Reading a minibinder's interface with the ATP synthase gamma chain

The target is the ATP synthase gamma chain: MGAQLRVYTQKIKSAQSTKKITKAMELIAASRIQKALVRVKASNPYARALTRAVSAVATYSNEAHPLTVERDELKRAAIVILTSDRGLAGAFNSQIIREAGELRAKLEAEGKEVDHYLVGNKAVGYFKFRQRPYVKEWTGISDAPTPEVAQEIAEAVLEAYVSEQVDEIHVVYNRFVSMMTQDPTTVRLLPLEVVEAEDASTAEHLPLYEFEPEPAQVLDALLPVYVESRIFNALLQSAAAKQAATQKAMKSASDNADKLITDYTRLRNNARQAEITTQISEIVGGADALASAK

The starting design is a 77-residue minibinder: GPPTYETYEIDGKRRLVEINRVFSRAVNQDFQILNVYDASDPSRPPESYSDDNPLAPIVRPYRPDGIKEAVERVLAR

Structure prediction before any mutation:
């Protein structure tokens, strides 16, 4: 009885400590989400403007360009996988790894080979554990991506594309949708996704546009910046999504700690009542035994 | 940098131009990406137009002036 009461008291203390820690981590993650979203919002117009510019040239110019024209035979694809460096993010990393695996399986079913480029310790750890080869890794940067790292990643995959080592470039990351929702997503960066023939055929008037000095020179100038900007934007969204996943995981852990406190408090109260009842019975029994001895 | 915005009256219509400056390391040169929008609703903030399809994208080497003229030239076609 006394030992059981002491066990419940200790479990309450442990759950209270857990709640304090997880609540603090929840609030820290919430603050970090806000800071990450400032960076995403700043990056979105830049990435969109570049995407629109290069897509317009590819769609509405009659000029074929080696970096935007789909090749006759697509034999190899690069997959860039964006994961976190740290855990405590629920299903964040497993969802991305699953999405990348599904993309790999799809591409292999189409007869293509796949080269992997890994961002984040979680992707690197998974590939090393599975003894799967990969071309290059970047770690230690996922929480606070820099334009310089985005440039390094872009240069590596663009070099592989220009040298025809790969025929496609895909990025797999968790897109930040809202505080509640993060969406594992695959985007094909190259070859550019052009407007479907249906969309082009329904546009009775062609968009007005002007590319100076010439469409091919504009693409030569802007495609590397386009690839870099898309990768940087994806890195920033992944960072925001990871913090959102951490905030949710910590809130859940704090709520669970609350339930444990409630449950153990009830059990402790029951154990205390049983102990009082036992002590009263021992007093009454002892008093009866003394009275009988007379 | 963040985009900037300018508005013009062209052929009796209000046009919003989103101006983006982009440095190309490949050619060591700044470029301008100008996206022209039909901006008949004056209550919409400029940045909200990024959700719309532009009437005319214009991509050119960076120049500090001549934006209205470039927009007028493209829209006249």
């Amino acid at each position: 009885m006394g030992a059981q009461l002491r066990v419940y008291t200790q479990k309450i203390k442990s759950a209270q400590s857990t709640k304090k820690i997880t609540k603090a981590m929840e609030l820290i993650a919430a603050s970090r989400i806000q800071k990450a979203l400032v960076r995403v919002k700043a990056s979105n117009p830049y990435a969109r403007a570049l995407t629109r510019a290069v897509s317009a040239v590819a769609t509405y110019s009659n000029e074929a360009h080696p970096l935007t024209v789909e090749r006759d035979e697509l034999k190899r694809a690069a997959i860039v996988i964006l994961t976190s460096d740290r855990g405590l993010a629920g299903a964040f990393n497993s969802q991305i790894i699953r999405e990348a695996g599904e993309l790999r399986a799809k591409l292999e079913a189409e007869g293509k080979e796949v080269d992997h480029y890994l961002v984040g310790n979680k992707a690197v750890g998974y590939f090393k554990f599975r003894q799967r080869p990969y071309v290059k890794e970047w770690t230690g940067i996922s929480d606070a991506p820099t334009p310089e790292v985005a440039q390094e990643i872009a240069e590596a995959v663009l070099e592989a594309y220009v040298s025809e080592q790969v025929d496609e470039i895909h990025v797999v990351y968790n897109r930040f949708v809202s505080m509640m929702t993060q969406d594992p997503t695959t985007v094909r960066l190259l070859p550019l996704e052009v407007v479907e023939a249906e969309d082009a055929s329904t546009a009775e008037h062609l968009p007005l546009y002007e590319f100076e000095p010439e469409p091919a020179q504009v693409l030569d100038a802007l495609l590397p910046v386009y690839v870099e900007s898309r990768i940087f934007n994806a890195l920033l969204q992944s960072a925001a999504a990871k913090q959102a996943a951490t905030q949710k995981a910590m809130k859940s852990a704090s709520d669970n700690a609350d339930k444990l406190i409630t449950d153990y408090t009830r059990l402790r109260n029951n154990a205390r009542q049983a102990e009082i009842t036992t002590q009263i019975s021992e007093i009454v029994g002892g008093a009866d035994a003394l009275a009988s001895a007379k | 940098g963040p985009p900037t915005y300018e508005t013009y009256e062209i052929d009796g219509k209000r046009r919003l131009v989103e101006i983006n400056r982009v440095f190309s390391r490949a050619v060591n040169q700044d470029f301008q990406i100008l996206n022209v929008y039909d901006a008949s609703d004056p209550s919409r903030p400029p940045e909200s137009y990024s959700d719309d399809n532009p009437l005319a994208p214009i991509v050119r080497p960076y120049r500090p002036d001549g934006i209205k003229e470039a927009v007028e030239r493209v829209l006249a076609r």

The site combines a helical surface, including target residues P45 to A53 and V218 to V225, with an exposed strand from L208 to E212. The binder lays side chains against the helices and pairs its fourth strand with the target's strand. Nothing here is tested at the bench, so all structures and binding effects are computed predictions. Each step makes substitutions in the reference, the best design so far. Residues belong to the binder unless marked as the target's.

Do N20Y, N53L and A70R increase predicted binding, decrease it or leave it unchanged? They increase it. N20 rests only on target A49, whereas the larger Y20 also covers target P45 and Y46 and hydrogen bonds to the backbone of that proline. R70, in the second helix, forms a salt bridge with target E210, and loop residue L53 grazes target H205 and P207. These gains apparently outweigh contacts lost at P3, I33 and Y37, though no substitution can be credited alone. All three carry forward into the new reference.

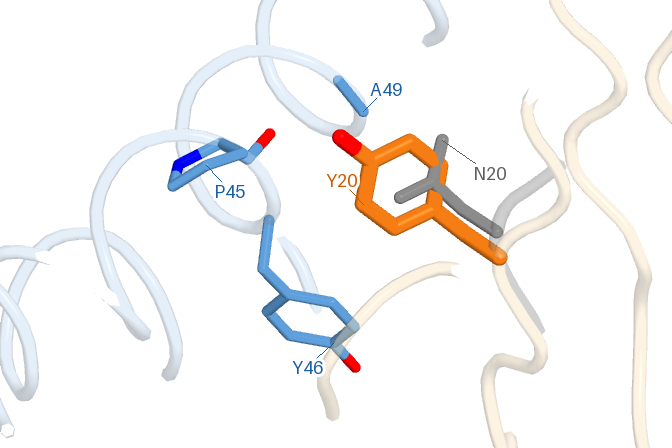
N20Y beside target P45, Y46 and A49, with the old side chain gray, the new one orange and target residues blue. The close-ups each come from a single predicted structure, whose polar contacts are dashed; the text counts only contacts that most of the models share.

What are G1A and F31H likely to do to binding? They are predicted to diminish it greatly, and the variant cannot be placed reliably on the target. G1 only brushes target Y46, but F31, in the third strand, lies against target A221 and L222. A smaller, more polar histidine may suit that hydrophobic patch poorly. The reference stands.

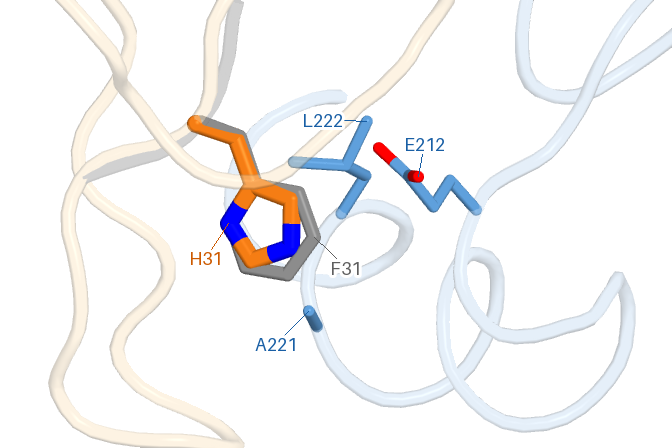
F31H laid onto the reference's pose, with target E212, A221 and L222.

Is the variant with D52H, A56I and V59A worse at binding than the reference? Yes, it is predicted to be far worse, with no dependable binding arrangement. In the reference, V59 pairs through its backbone with target E210 and E212 while its side chain meets target F211 and V218. Alanine would fill less of that space and favors strands less. The other substitutions may also matter, since D52 makes a backbone hydrogen bond to target R52 and A56 sits in the pairing strand.

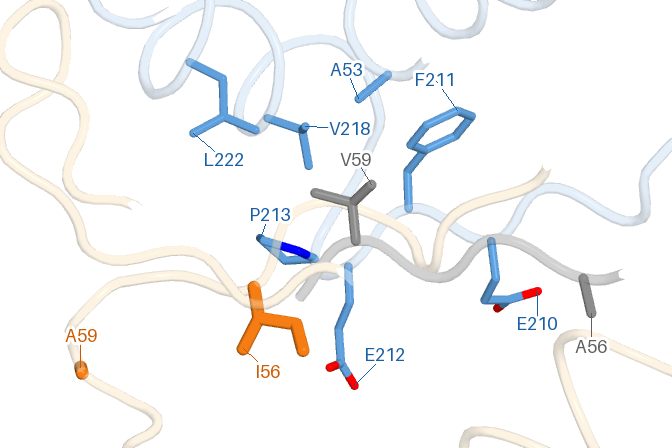
V59A and A56I laid onto the reference's pose, near target A53, E210 to P213, V218 and L222.

With Y8F and P57L, does predicted binding rise, fall or hold? It rises greatly. P57 contacts target P207 and Y209 and pairs with target E210, but proline has no backbone NH to donate. L57 adds a backbone hydrogen bond with target L208, and its side chain reaches target R52 and A53 as well as Y209. Better pairing and packing are a plausible explanation, although P57L is never tried alone. Position 8 has no steady target contact before or after. Both substitutions join the reference.

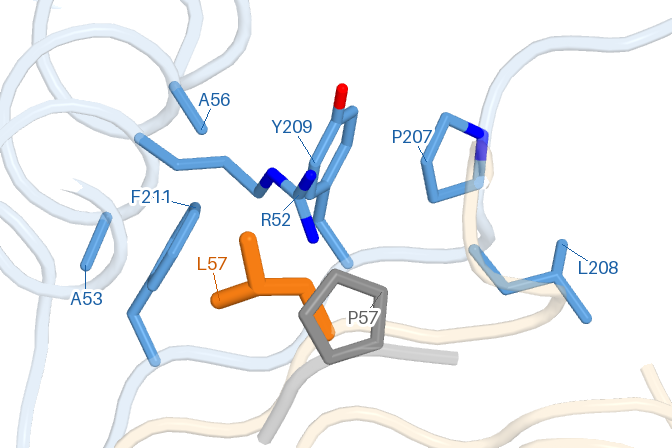
P57L among target R52, A53, A56, P207, L208, Y209 and F211.

What should Y20W, Y37R and L53R do to binding? Probably little, by prediction. W20 covers the same target residues as tyrosine, without the hydrogen bond. R37 trades a hydrogen bond to target R52 for a like charge beside it, and R53 only skims the loop that leucine lies against. The contacts look poorer and do not explain the even result. The reference is kept.

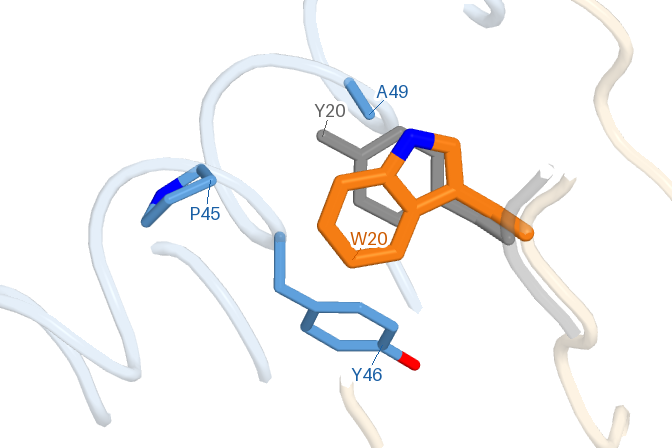
Y20W with target P45, Y46 and A49.

Does the variant with V22E and R73Y bind worse than the reference? Yes, far worse in the prediction, which finds no convincing complex. V22, in the second strand, nestles among target Y46, L50 and V225, where burying a carboxylate would probably be costly. R73Y also removes the charge that pairs with target E210, so the two effects cannot be separated.

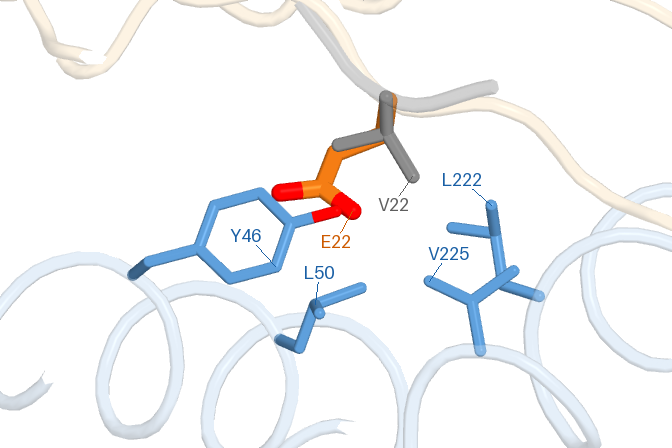
V22E laid onto the reference's pose, among target Y46, L50, L222 and V225.

Do L53I, R73H and V74F strengthen predicted binding, weaken it or make no difference? They weaken it. I53 keeps target P207 but loses H205, and H73 gives up the salt bridge to target E210. F74 adds target Y209 to valine's contacts with L208 and E210, yet R77 loses its hydrogen bond to the target Y209 backbone. The bulkier ring may unsettle the second helix, or the lost charge may matter. None of these carries forward.

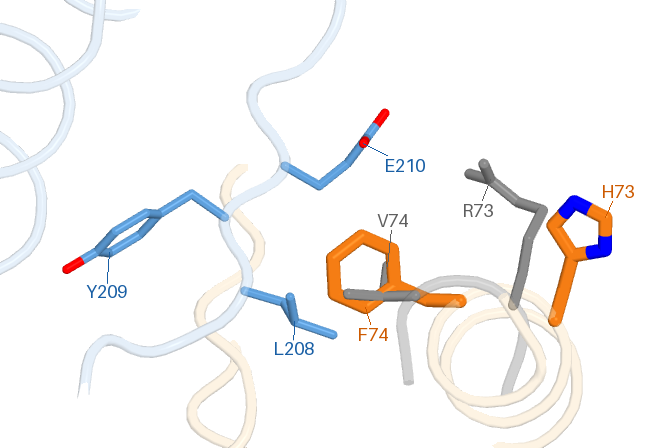
V74F and R73H beside target L208, Y209 and E210.

How are V22I, F23L and P61H likely to affect binding? Hardly at all, according to the prediction. I22 keeps valine's hydrophobic partners and adds target L222, while position 23 just grazes target V225 either way. H61 replaces proline's packing on target E212 with hydrogen bonds and reaches target P213. Extra contacts bring no evident advantage here, and the reference remains.

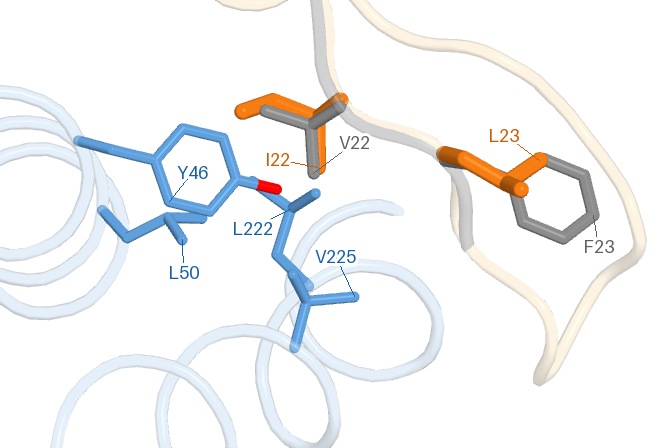
V22I and F23L with target Y46, L50, L222 and V225.

Is the variant with L55I and R70T a worse binder than the reference? No, it is predicted to be equivalent. Position 55 pairs with target L208 through its backbone, which isoleucine does equally well. T70 loses arginine's salt bridges to target E210 and E212, but R73 picks up the latter, perhaps compensating. Neither substitution is adopted.

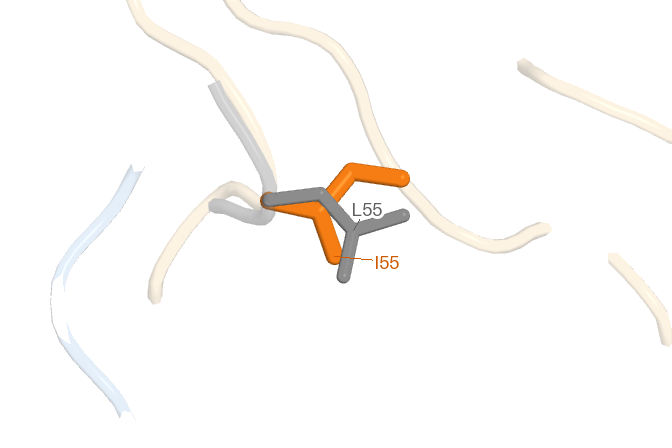
L55I, with no target residue close enough to be drawn.

With R25N, N35I and P54M, is predicted binding higher, lower or unchanged? It is about unchanged. The shorter N25 loses the hydrogen bond to target Q151. I35, like asparagine, only brushes target A49 and R52, and M54 rests on target P207 as proline does. Nearby, D51 switches its salt bridge from target R48 to R52 as backbone hydrogen bonds to that arginine disappear. These loops seem adaptable, and the reference stays.

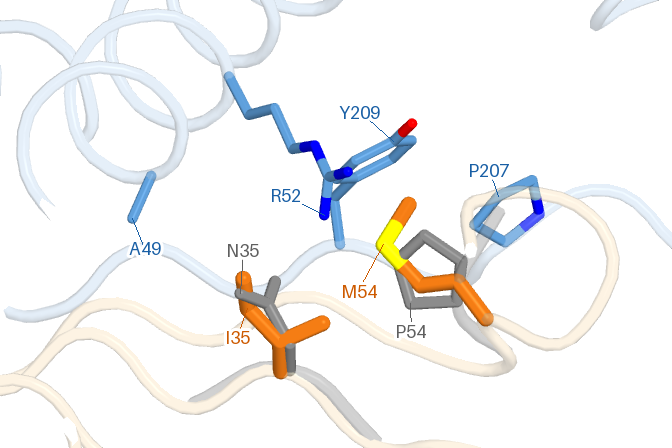
P54M and N35I near target A49, R52, P207 and Y209.

What are R25Q and D51E likely to do to binding? Next to nothing is predicted. Q25 preserves the hydrogen bond to target Q151, while the longer E51 keeps the salt bridge to target R48, packs against it and adds a backbone hydrogen bond to target R52. Both retain the essential polar chemistry, which may explain the tie. The reference is retained.

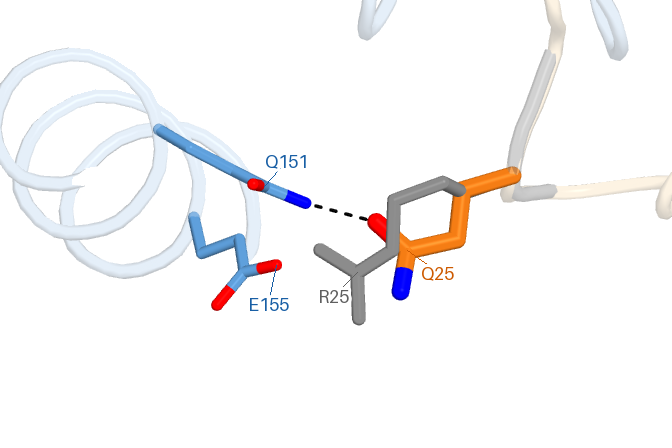
R25Q beside target Q151 and E155.

Do V22F and F23L make a worse binder than the reference? No, the two are predicted to be comparable. F22 adds target L222 to valine's partners, but F31 loses that same contact and V27 loses target A221. The ring seems to displace its neighbors, redistributing the packing. L23 again just grazes target V225, and the reference holds.

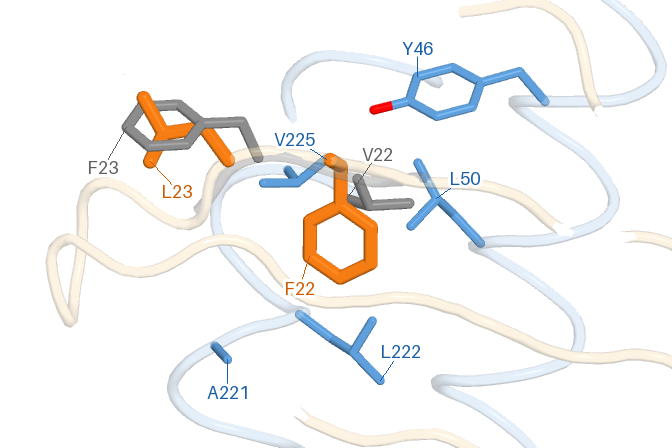
V22F and F23L with target Y46, L50, A221, L222 and V225.

Do R25H, P54N and V59R raise predicted binding, lower it or leave it alone? They lower it sharply, leaving no trustworthy placement. R25 contacts target Q151 and P54 contacts target P207, but both positions have tolerated other residues. V59R puts a long, charged side chain where valine meets target F211 and V218. Together with the alanine variant, this suggests a need for a well-fitted hydrophobic residue, though neither test isolates it.

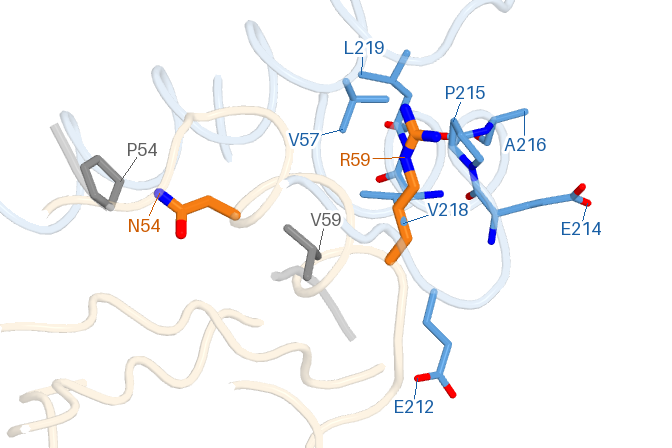
V59R and P54N laid onto the reference's pose, near target V57, E212, E214 to A216, V218 and L219.

What can R60Y and R63M be expected to do to binding? They are predicted to diminish it greatly, and the complex becomes uncertain. In the reference, R60 lies against target E212 at the end of the paired strands, and R63 forms a salt bridge with it from the following loop. Removing both positive charges may leave that glutamate poorly complemented.

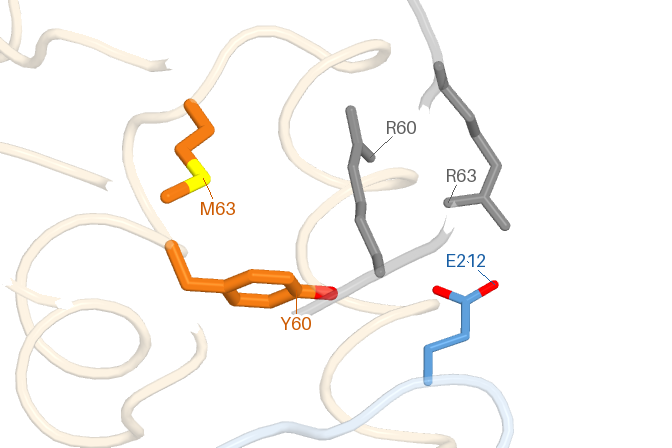
R60Y and R63M laid onto the reference's pose, beside target E212.

Is the variant with Y20W and L53P worse at binding than the reference? No, it is predicted to be about equal. Tryptophan again covers target P45, Y46 and A49 without tyrosine's hydrogen bond, and P53 gives up leucine's contacts with target H205 and P207. N35 gains a hydrogen bond to target R52 as D52 loses one. Neither the hydroxyl at 20 nor the packing at 53 appears essential, and the reference is unchanged.

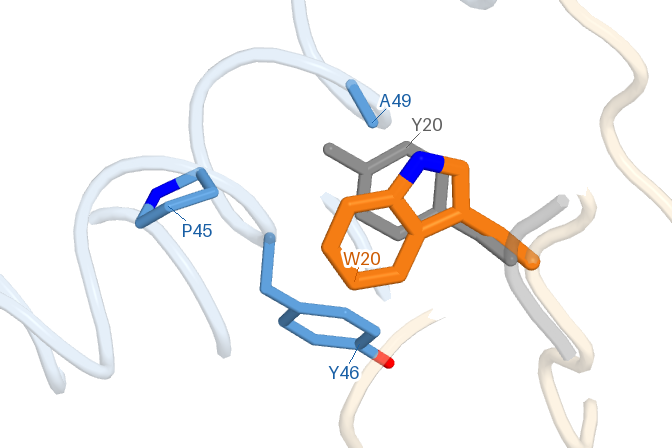
Y20W against target P45, Y46 and A49.

The best design overall carries Y8F, N20Y, N53L, P57L and A70R. It is predicted to bind far better than the start, with a confidently modelled interface: GPPTYETFEIDGKRRLVEIYRVFSRAVNQDFQILNVYDASDPSRPPESYSDDLPLALIVRPYRPDGIKERVERVLAR

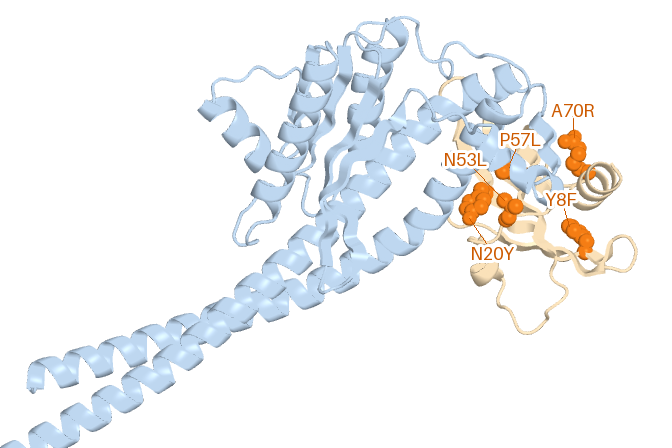
The final complex, with the target pale blue, the binder pale orange and side chains that differ from the start as orange spheres.

For this target, the predictions favor a binder strand paired along target L208 to E212, with leucine at 57 supplying both a backbone NH and hydrophobic packing, and valine at 59 against target F211 and V218. On the helices, they favor an aromatic ring at 20, a hydrophobic residue at 22 (valine, isoleucine or phenylalanine) and phenylalanine at 31. Around target E210 and E212, they favor keeping arginines at 60, 63 and 73, while the one at 70 seems dispensable. Positions 23, 25, 53 and 54 allow more latitude.

Although each is tested only alongside other substitutions, the predictions argue against charged or polar side chains at 22, 31 and 59, against shrinking 59, and against stripping positive charge from around the target's acidic strand.